The target is translation initiation factor 2 subunit beta from Staphylothermus marinus.

Target sequence: MTRRIRDYKFEELLERAYSKLPARTVSKETFEVPRAEVMFVGGKTLILNFKQITDVINRDPKILQRYFVKELGVPAYMNESGQLILQGRFSSHVINRLIDLFVKKYVICPTCGSRFTKLIKKGKVFILKCEACGAETTLEAF

Starting antibody Fv, numbered sequentially along each chain: VH: QITLKESGPTLVKPTQTLTLTCTVSGFSLTDYGVHWIRQPPGKALEWLGVIFLSGKTKYNAAFMSRLTITKDNSKNQVVLTMNNMDPVDTATYYCARSLRYTISLGYWGQGTLVTVSS VL: DIQMTQSPSSLSASVGDRVTITCKASQDVRFAVAWYQQKPGKAPKLLIYDASKRATGVPDRFSGSGYGTDFTFTISSLQPEDIATYFCQQALRAPLTFGQGTKLEIK

Predicted complex (target, then binder):
């Protein structure tokens, strides 16, 4: 049995999930999230512009940090410069796909498509509250 | 090419029900909301309501008692129904599509003038 | 509901002039403002979204700025084909609300 299942399957599953996102090369009508600027230092991955990314998507950096910890299975720390440090080596491709998946599920309103949303933790779940249409969507917390 | 076109009657008598159809092309109604806006002659634009990609609707409070918006995703049609028409409802009626990720209106139909008179 | 108050209601200017139109929101709408051009007998056309971003195909002479409640739309050098009514719209939340419009004429 291929134990590469965990490593290969994660990459393949991420690719399948990403293929369901709207094409990012479609006309630039709206909202564009900066691409992660990735640097490797030893066995660690630095996301240099992490604060910029969270500012653009209007989310507390700790929320996206926790998302990376959950999805990648490694510890993560944010330094005073607003950079995220992941304990492991992850390509910019993987990092950017996780950011895009997070935005689709935890930022964009599934009812109206607006990006003007809030993420509110309520007990063991998140409530995605859309300012534009007023919809509330219950999401799995992490 | 993204297009929207309003169709329906151009003359309606007071108390009658107006039904307008917006036929869309170049995009899916499962991906974008479609709004209805009207403009009385020489006056400002008035937002009537929206049907979102999910099928959820929202209406201007001033009209919600007599306004219904529905859609058929497979027919590329959005339908406005407005009951109990009055001469003050005389206006050009537009349908418009939002941009992605916002409720700014990127694409507009040409509009149809609906006159309400005896 | 968020009210959008636009000024002036009408404006007359010469070709080549810089034209400025303002819009004030009754509540903080961040950068969620759009500007539209409407020529006589025609449907509105989106020029500016997100306060300052030009829509595809819109000439560089059209620009917008602002954040929060105060927004400005500018035509840097007025052209004859710019005769139209211009209006703002807040795009933060439904119900969508529009400014009453500014009718622009050429002297």

All structures and outcomes here are computed predictions, untested by experiment.

## Trial 1

Heavy-chain Arg97 and light-chain Tyr49 contact target Glu29, while heavy-chain Tyr101 rests against target Thr30, Phe31, Ile108 and Arg115. Does heavy-chain R97H+Y101L with light-chain Y49H improve, impair or maintain binding?

Prediction: Likely maintains, so the start remains the incumbent. His97 loses arginine's salt bridge. Leu101 keeps its hold on target Phe31, Ile108 and the Arg115 backbone, which may suffice.

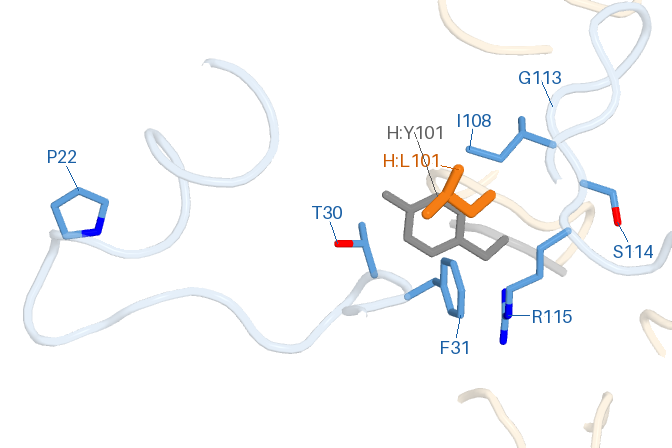
Heavy-chain Y101L near target Phe31, Ile108 and Arg115, with the old side chain gray, the new orange and target residues blue. Dashes in these pictures mark polar contacts in a single prediction; the text follows the consensus of the predictions, so the two can differ.

## Trial 2

Heavy-chain Phe52 lies against target Cys112 and Cys133. Does F52L raise, lower or preserve binding?

Prediction: Preserves it; the incumbent stays. Leucine touches both cysteines and target Thr111, suggesting the ring is dispensable.

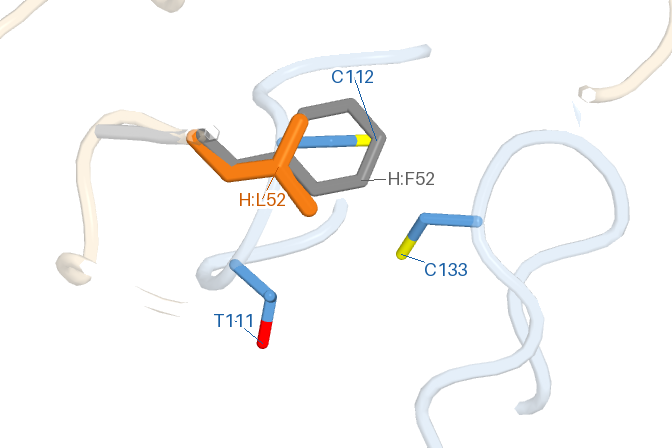
Heavy-chain F52L beside target Thr111, Cys112 and Cys133.

## Trial 3

Heavy-chain F52M+Y101N replaces the rings touching those cysteines and target Phe31. Does binding go down?

Prediction: Probably, yes; the incumbent stays. Both replacements still reach these partners, but heavy-chain Ser54 and Lys56 lose hydrogen bonds. Polar asparagine may suit the hydrophobic patch poorly, though its effect is not isolated.

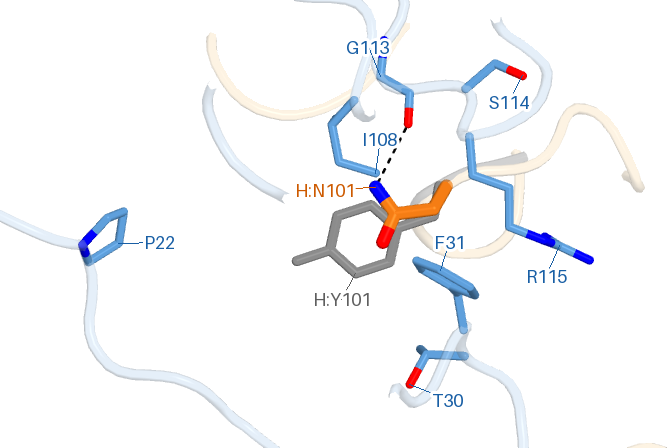
Heavy-chain Y101N near target Phe31, Ile108 and Gly113.

## Trial 4

Heavy-chain Lys56 contacts target Thr111 and Cys133, and heavy-chain Thr102 skims the target loop around Arg115. Does K56G+T102S lose or gain affinity?

Prediction: Neither; the incumbent stays. Gly56 makes no lasting contact and Ser102 only grazes the loop, so the lysine's contacts seem expendable.

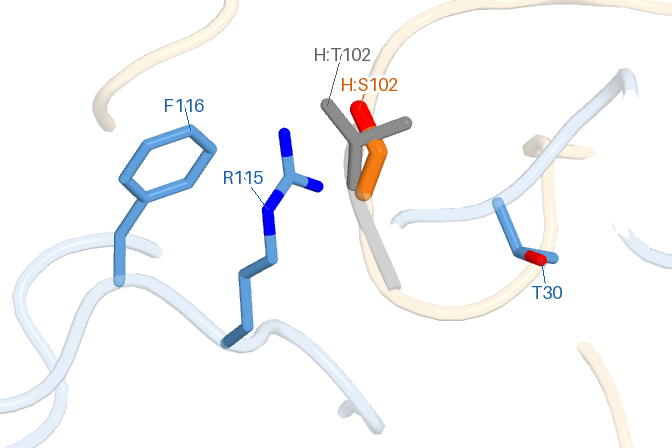
Heavy-chain T102S near target Thr30, Arg115 and Phe116.

## Trial 5

Heavy-chain Thr102 brushes that loop, and light-chain Ala94 shares a backbone hydrogen bond with target Ala132. If we introduce T102Y+A94W, does binding drop?

Prediction: Yes, sharply; the incumbent stays. No reliable binding arrangement emerges. One or both bulky rings may crowd the interface.

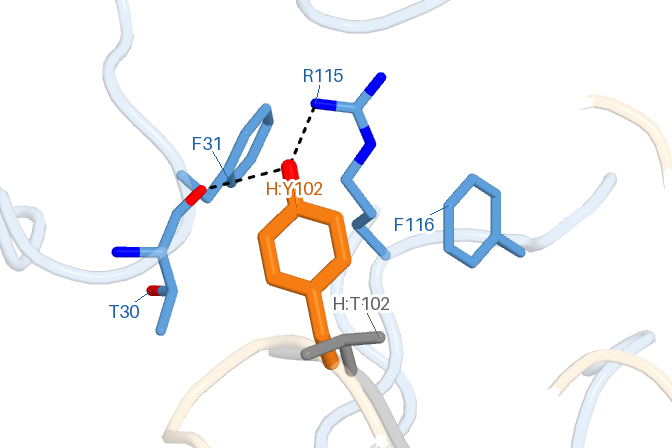
Heavy-chain T102Y with target Thr30, Phe31, Arg115 and Phe116.

## Trial 6

Heavy-chain Leu53 and Ser54 touch target Thr111, while heavy-chain Tyr101 covers target Phe31 and Ile108. Does L53K+S54A+Y101G improve, impair or maintain binding?

Prediction: Impairs it; the incumbent stays. Lys53 keeps its contacts, Ala54 loses a hydrogen bond, and Gly101 offers only backbone bonds. Uncovering the hydrophobic patch is one plausible cost.

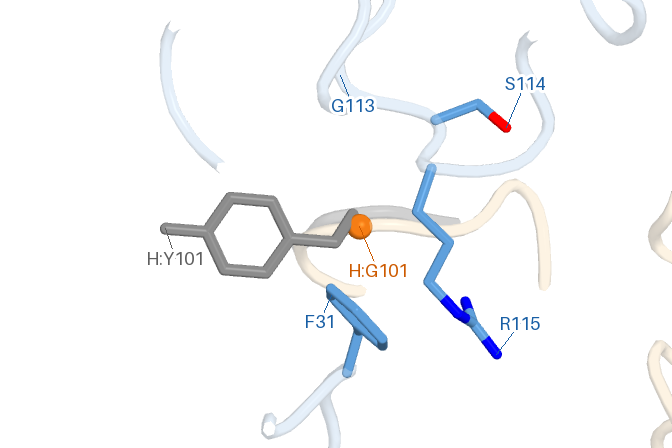
Heavy-chain Y101G near target Phe31, Gly113 and Arg115, with the old binder laid onto the new pose.

## Trial 7

Heavy-chain Phe52 meets the target cysteines, and light-chain Arg93 forms a salt bridge with target Glu131. Does F52I+R93Y raise, lower or preserve binding?

Prediction: Lowers it greatly; the incumbent stays. The antibody cannot be placed with confidence, so contacts cannot show which change is responsible.

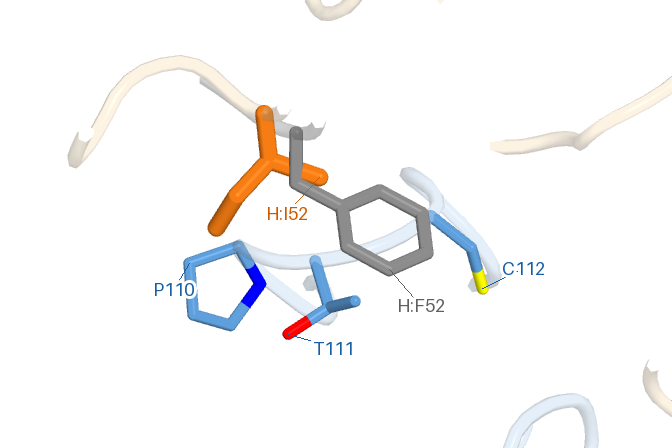
Heavy-chain F52I near target Pro110, Thr111 and Cys112, with the old binder laid onto the new pose.

## Trial 8

Heavy-chain Arg97 pairs its charge with target Glu29. After R97W, does binding go down?

Prediction: No, it stays level; the incumbent remains. Tryptophan leans on target Lys28, perhaps offsetting the lost salt bridge.

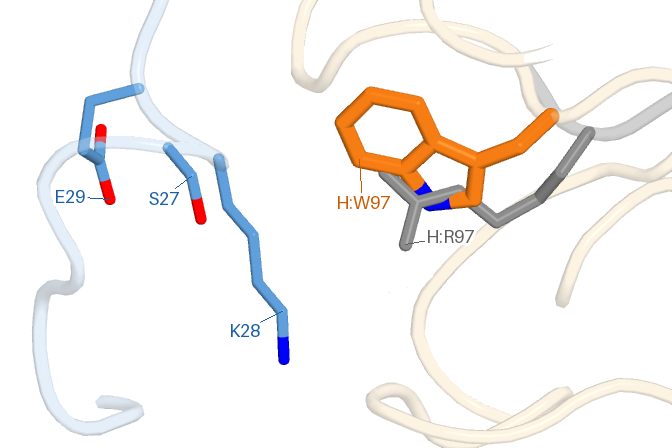
Heavy-chain R97W beside target Ser27, Lys28 and Glu29.

## Trial 9

Heavy-chain Ile103 grazes target Ala132, and light-chain Ala55 has no lasting contact. Does I103L+A55F lose or gain affinity?

Prediction: It gains slightly and becomes the incumbent. Leu103 settles against target Ala132, and Phe55 just reaches target Glu29. Either may fill a small gap.

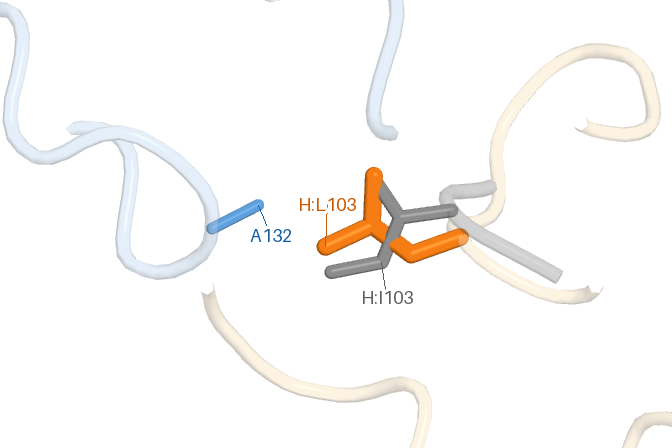
Heavy-chain I103L beside target Ala132.

## Trial 10

Heavy-chain Leu105 has no regular target partner, while light-chain Phe31 rests on target Arg115 and Phe116. If we introduce L105A+F31N, does binding drop?

Prediction: No, it rises, and both changes carry forward. Asn31 hydrogen-bonds to target Arg115, and light-chain Arg30 gains a salt bridge with target Glu131. A polar partner may suit Arg115 better, though Ala105 could help without touching the target.

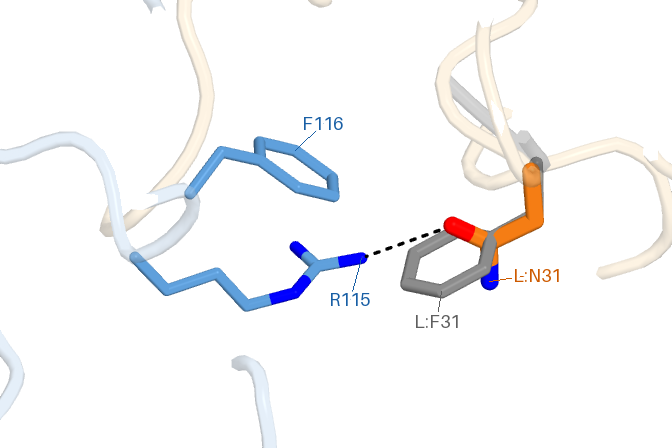
Light-chain F31N beside target Arg115 and Phe116.

## Trial 11

Light-chain Arg93 pairs with target Glu131. Does R93L improve, impair or maintain binding?

Prediction: Likely maintains; the incumbent stays. Leucine nestles against target Ala132, possibly compensating as light-chain positions 30 and 93 both lose their salt bridges.

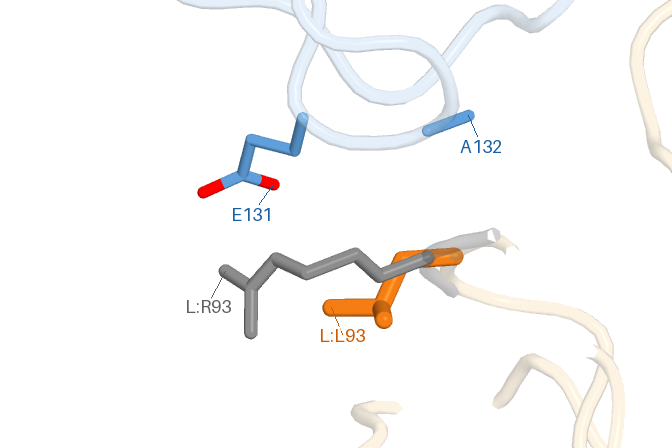
Light-chain R93L beside target Glu131 and Ala132.

## Trial 12

Light-chain Ala94 bonds backbone to backbone with target Ala132. Does A94V raise, lower or preserve binding?

Prediction: Raises it slightly, giving a new incumbent. The bond persists, and light-chain Arg93 regains contact with target Ala132. Branched valine may steady the binder's loop.

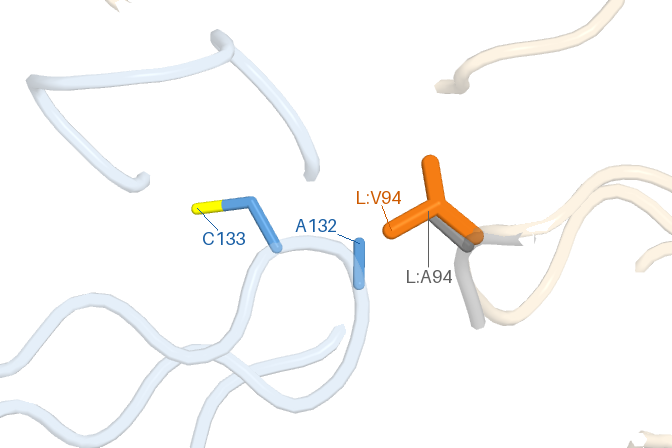
Light-chain A94V beside target Ala132 and Cys133.

## Trial 13

Heavy-chain Thr102 skims target Gly113 through Phe116. After T102S alone, does binding go down?

Prediction: No, it stays level; the incumbent remains. Serine brushes most of that stretch, suggesting threonine's methyl adds little.

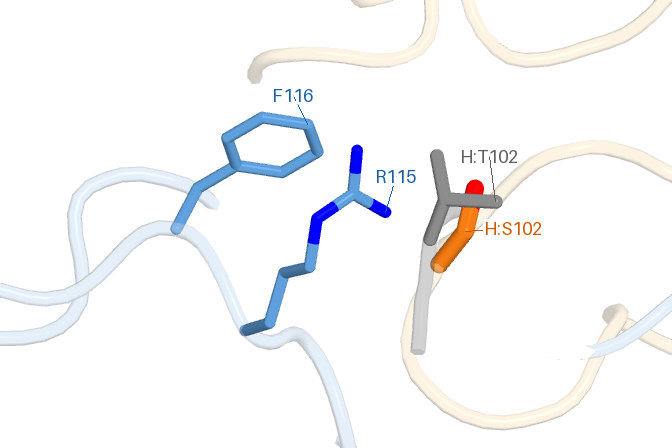
Heavy-chain T102S near target Arg115 and Phe116.

## Trial 14

Neither heavy-chain Asp31 nor light-chain Leu96 consistently touches the target. Does D31E+L96V lose or gain affinity?

Prediction: Neither; the incumbent stays. Both conservative replacements also lack lasting contacts, which may explain the tolerance.

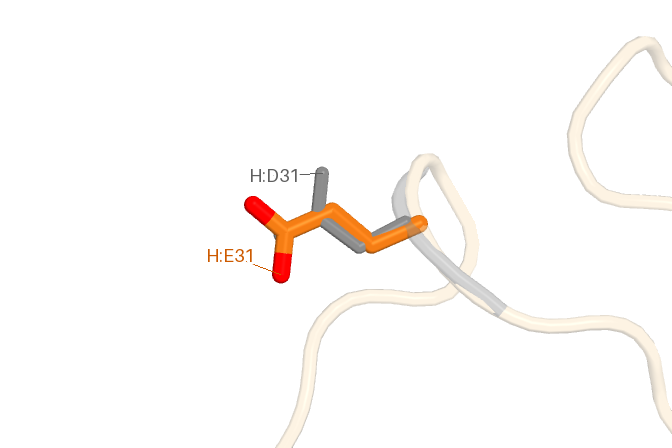
Heavy-chain D31E, with no target residue close enough to draw.

## Trial 15

Heavy-chain Asp31, Ser98 and Ser104 all lack stable target contacts. If we introduce D31E+S98T+S104T, does binding drop?

Prediction: No, it rises slightly, and all three carry forward. None engages the target, so their contacts do not explain the gain. Heavy-chain Tyr107 now lies against target Glu29, perhaps through a shift in its loop.

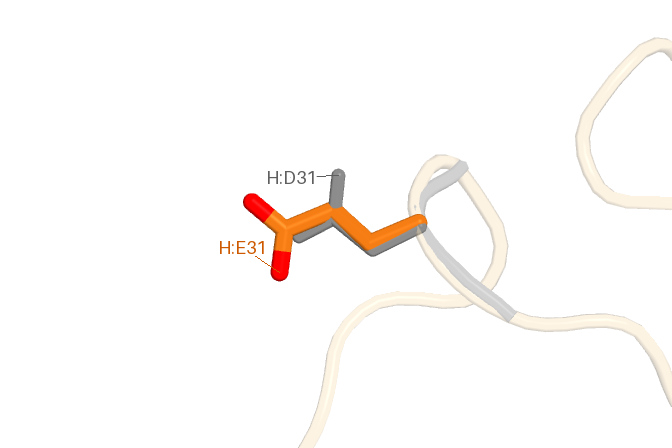
Heavy-chain D31E, with no target residue within drawing range.

## Trial 16

Heavy-chain Tyr107 touches and hydrogen-bonds to target Glu29, while light-chain Leu92 rests on target Phe116 and Glu131. Does Y107H+L92E improve, impair or maintain binding?

Prediction: Impairs it; the incumbent stays. His107 keeps only the hydrogen bond. Glu92 puts negative charge beside target Glu131, which loses its salt bridges. Since trial 11 tolerates losing those bridges, repulsion or reduced packing seems the likelier cause.

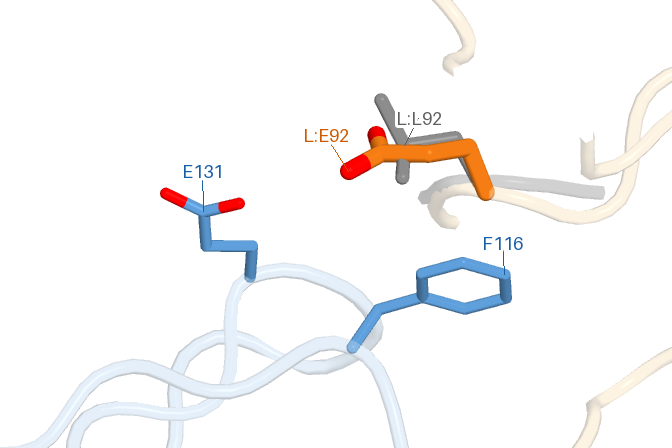
Light-chain L92E beside target Phe116 and Glu131.

## The resulting design

The best design carries heavy-chain D31E+S98T+I103L+S104T+L105A and light-chain F31N+A55F+A94V. It is predicted to bind far better than the start, with a confidently modelled interface.

Final sequence: VH: QITLKESGPTLVKPTQTLTLTCTVSGFSLTEYGVHWIRQPPGKALEWLGVIFLSGKTKYNAAFMSRLTITKDNSKNQVVLTMNNMDPVDTATYYCARTLRYTLTAGYWGQGTLVTVSS VL: DIQMTQSPSSLSASVGDRVTITCKASQDVRNAVAWYQQKPGKAPKLLIYDASKRFTGVPDRFSGSGYGTDFTFTISSLQPEDIATYFCQQALRVPLTFGQGTKLEIK

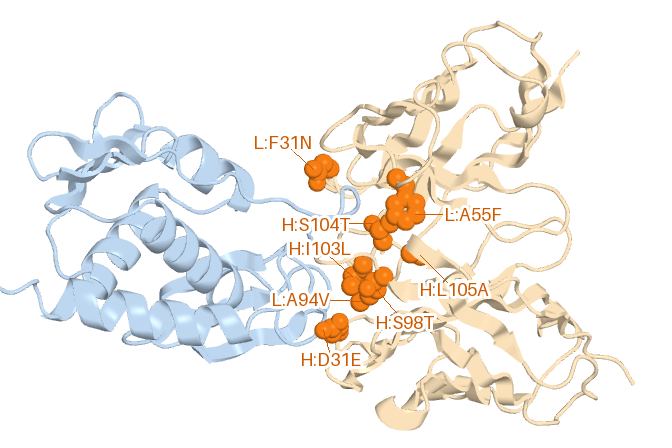
The final complex, with the target pale blue, the binder pale orange and side chains that differ from the start as orange spheres.

## What this target wants

The predictions favor hydrophobic side chains at heavy-chain 52 and 103, around target Cys112, Ala132 and Cys133. They favor tyrosine or leucine at heavy-chain 101, covering target Phe31 and Ile108 while its backbone bonds to target Arg115. That arginine appears to suit polar partners, here light-chain Asn31 and Asp50.

Light-chain Leu92 covers target Phe116, and light-chain Val94 is slightly preferred to alanine beside target Ala132. Heavy-chain Tyr107 and light-chain Tyr49 and Phe55 surround target Glu29 with aromatic rings. The salt bridges from heavy-chain Arg97 and light-chain Arg93 look replaceable.

The changes to avoid are less certain because each comes in a combination. The predictions argue against glycine and probably asparagine at heavy-chain 101, and against an acid at light-chain 92. They most strongly disfavor heavy-chain T102Y with light-chain A94W, and heavy-chain F52I with light-chain R93Y.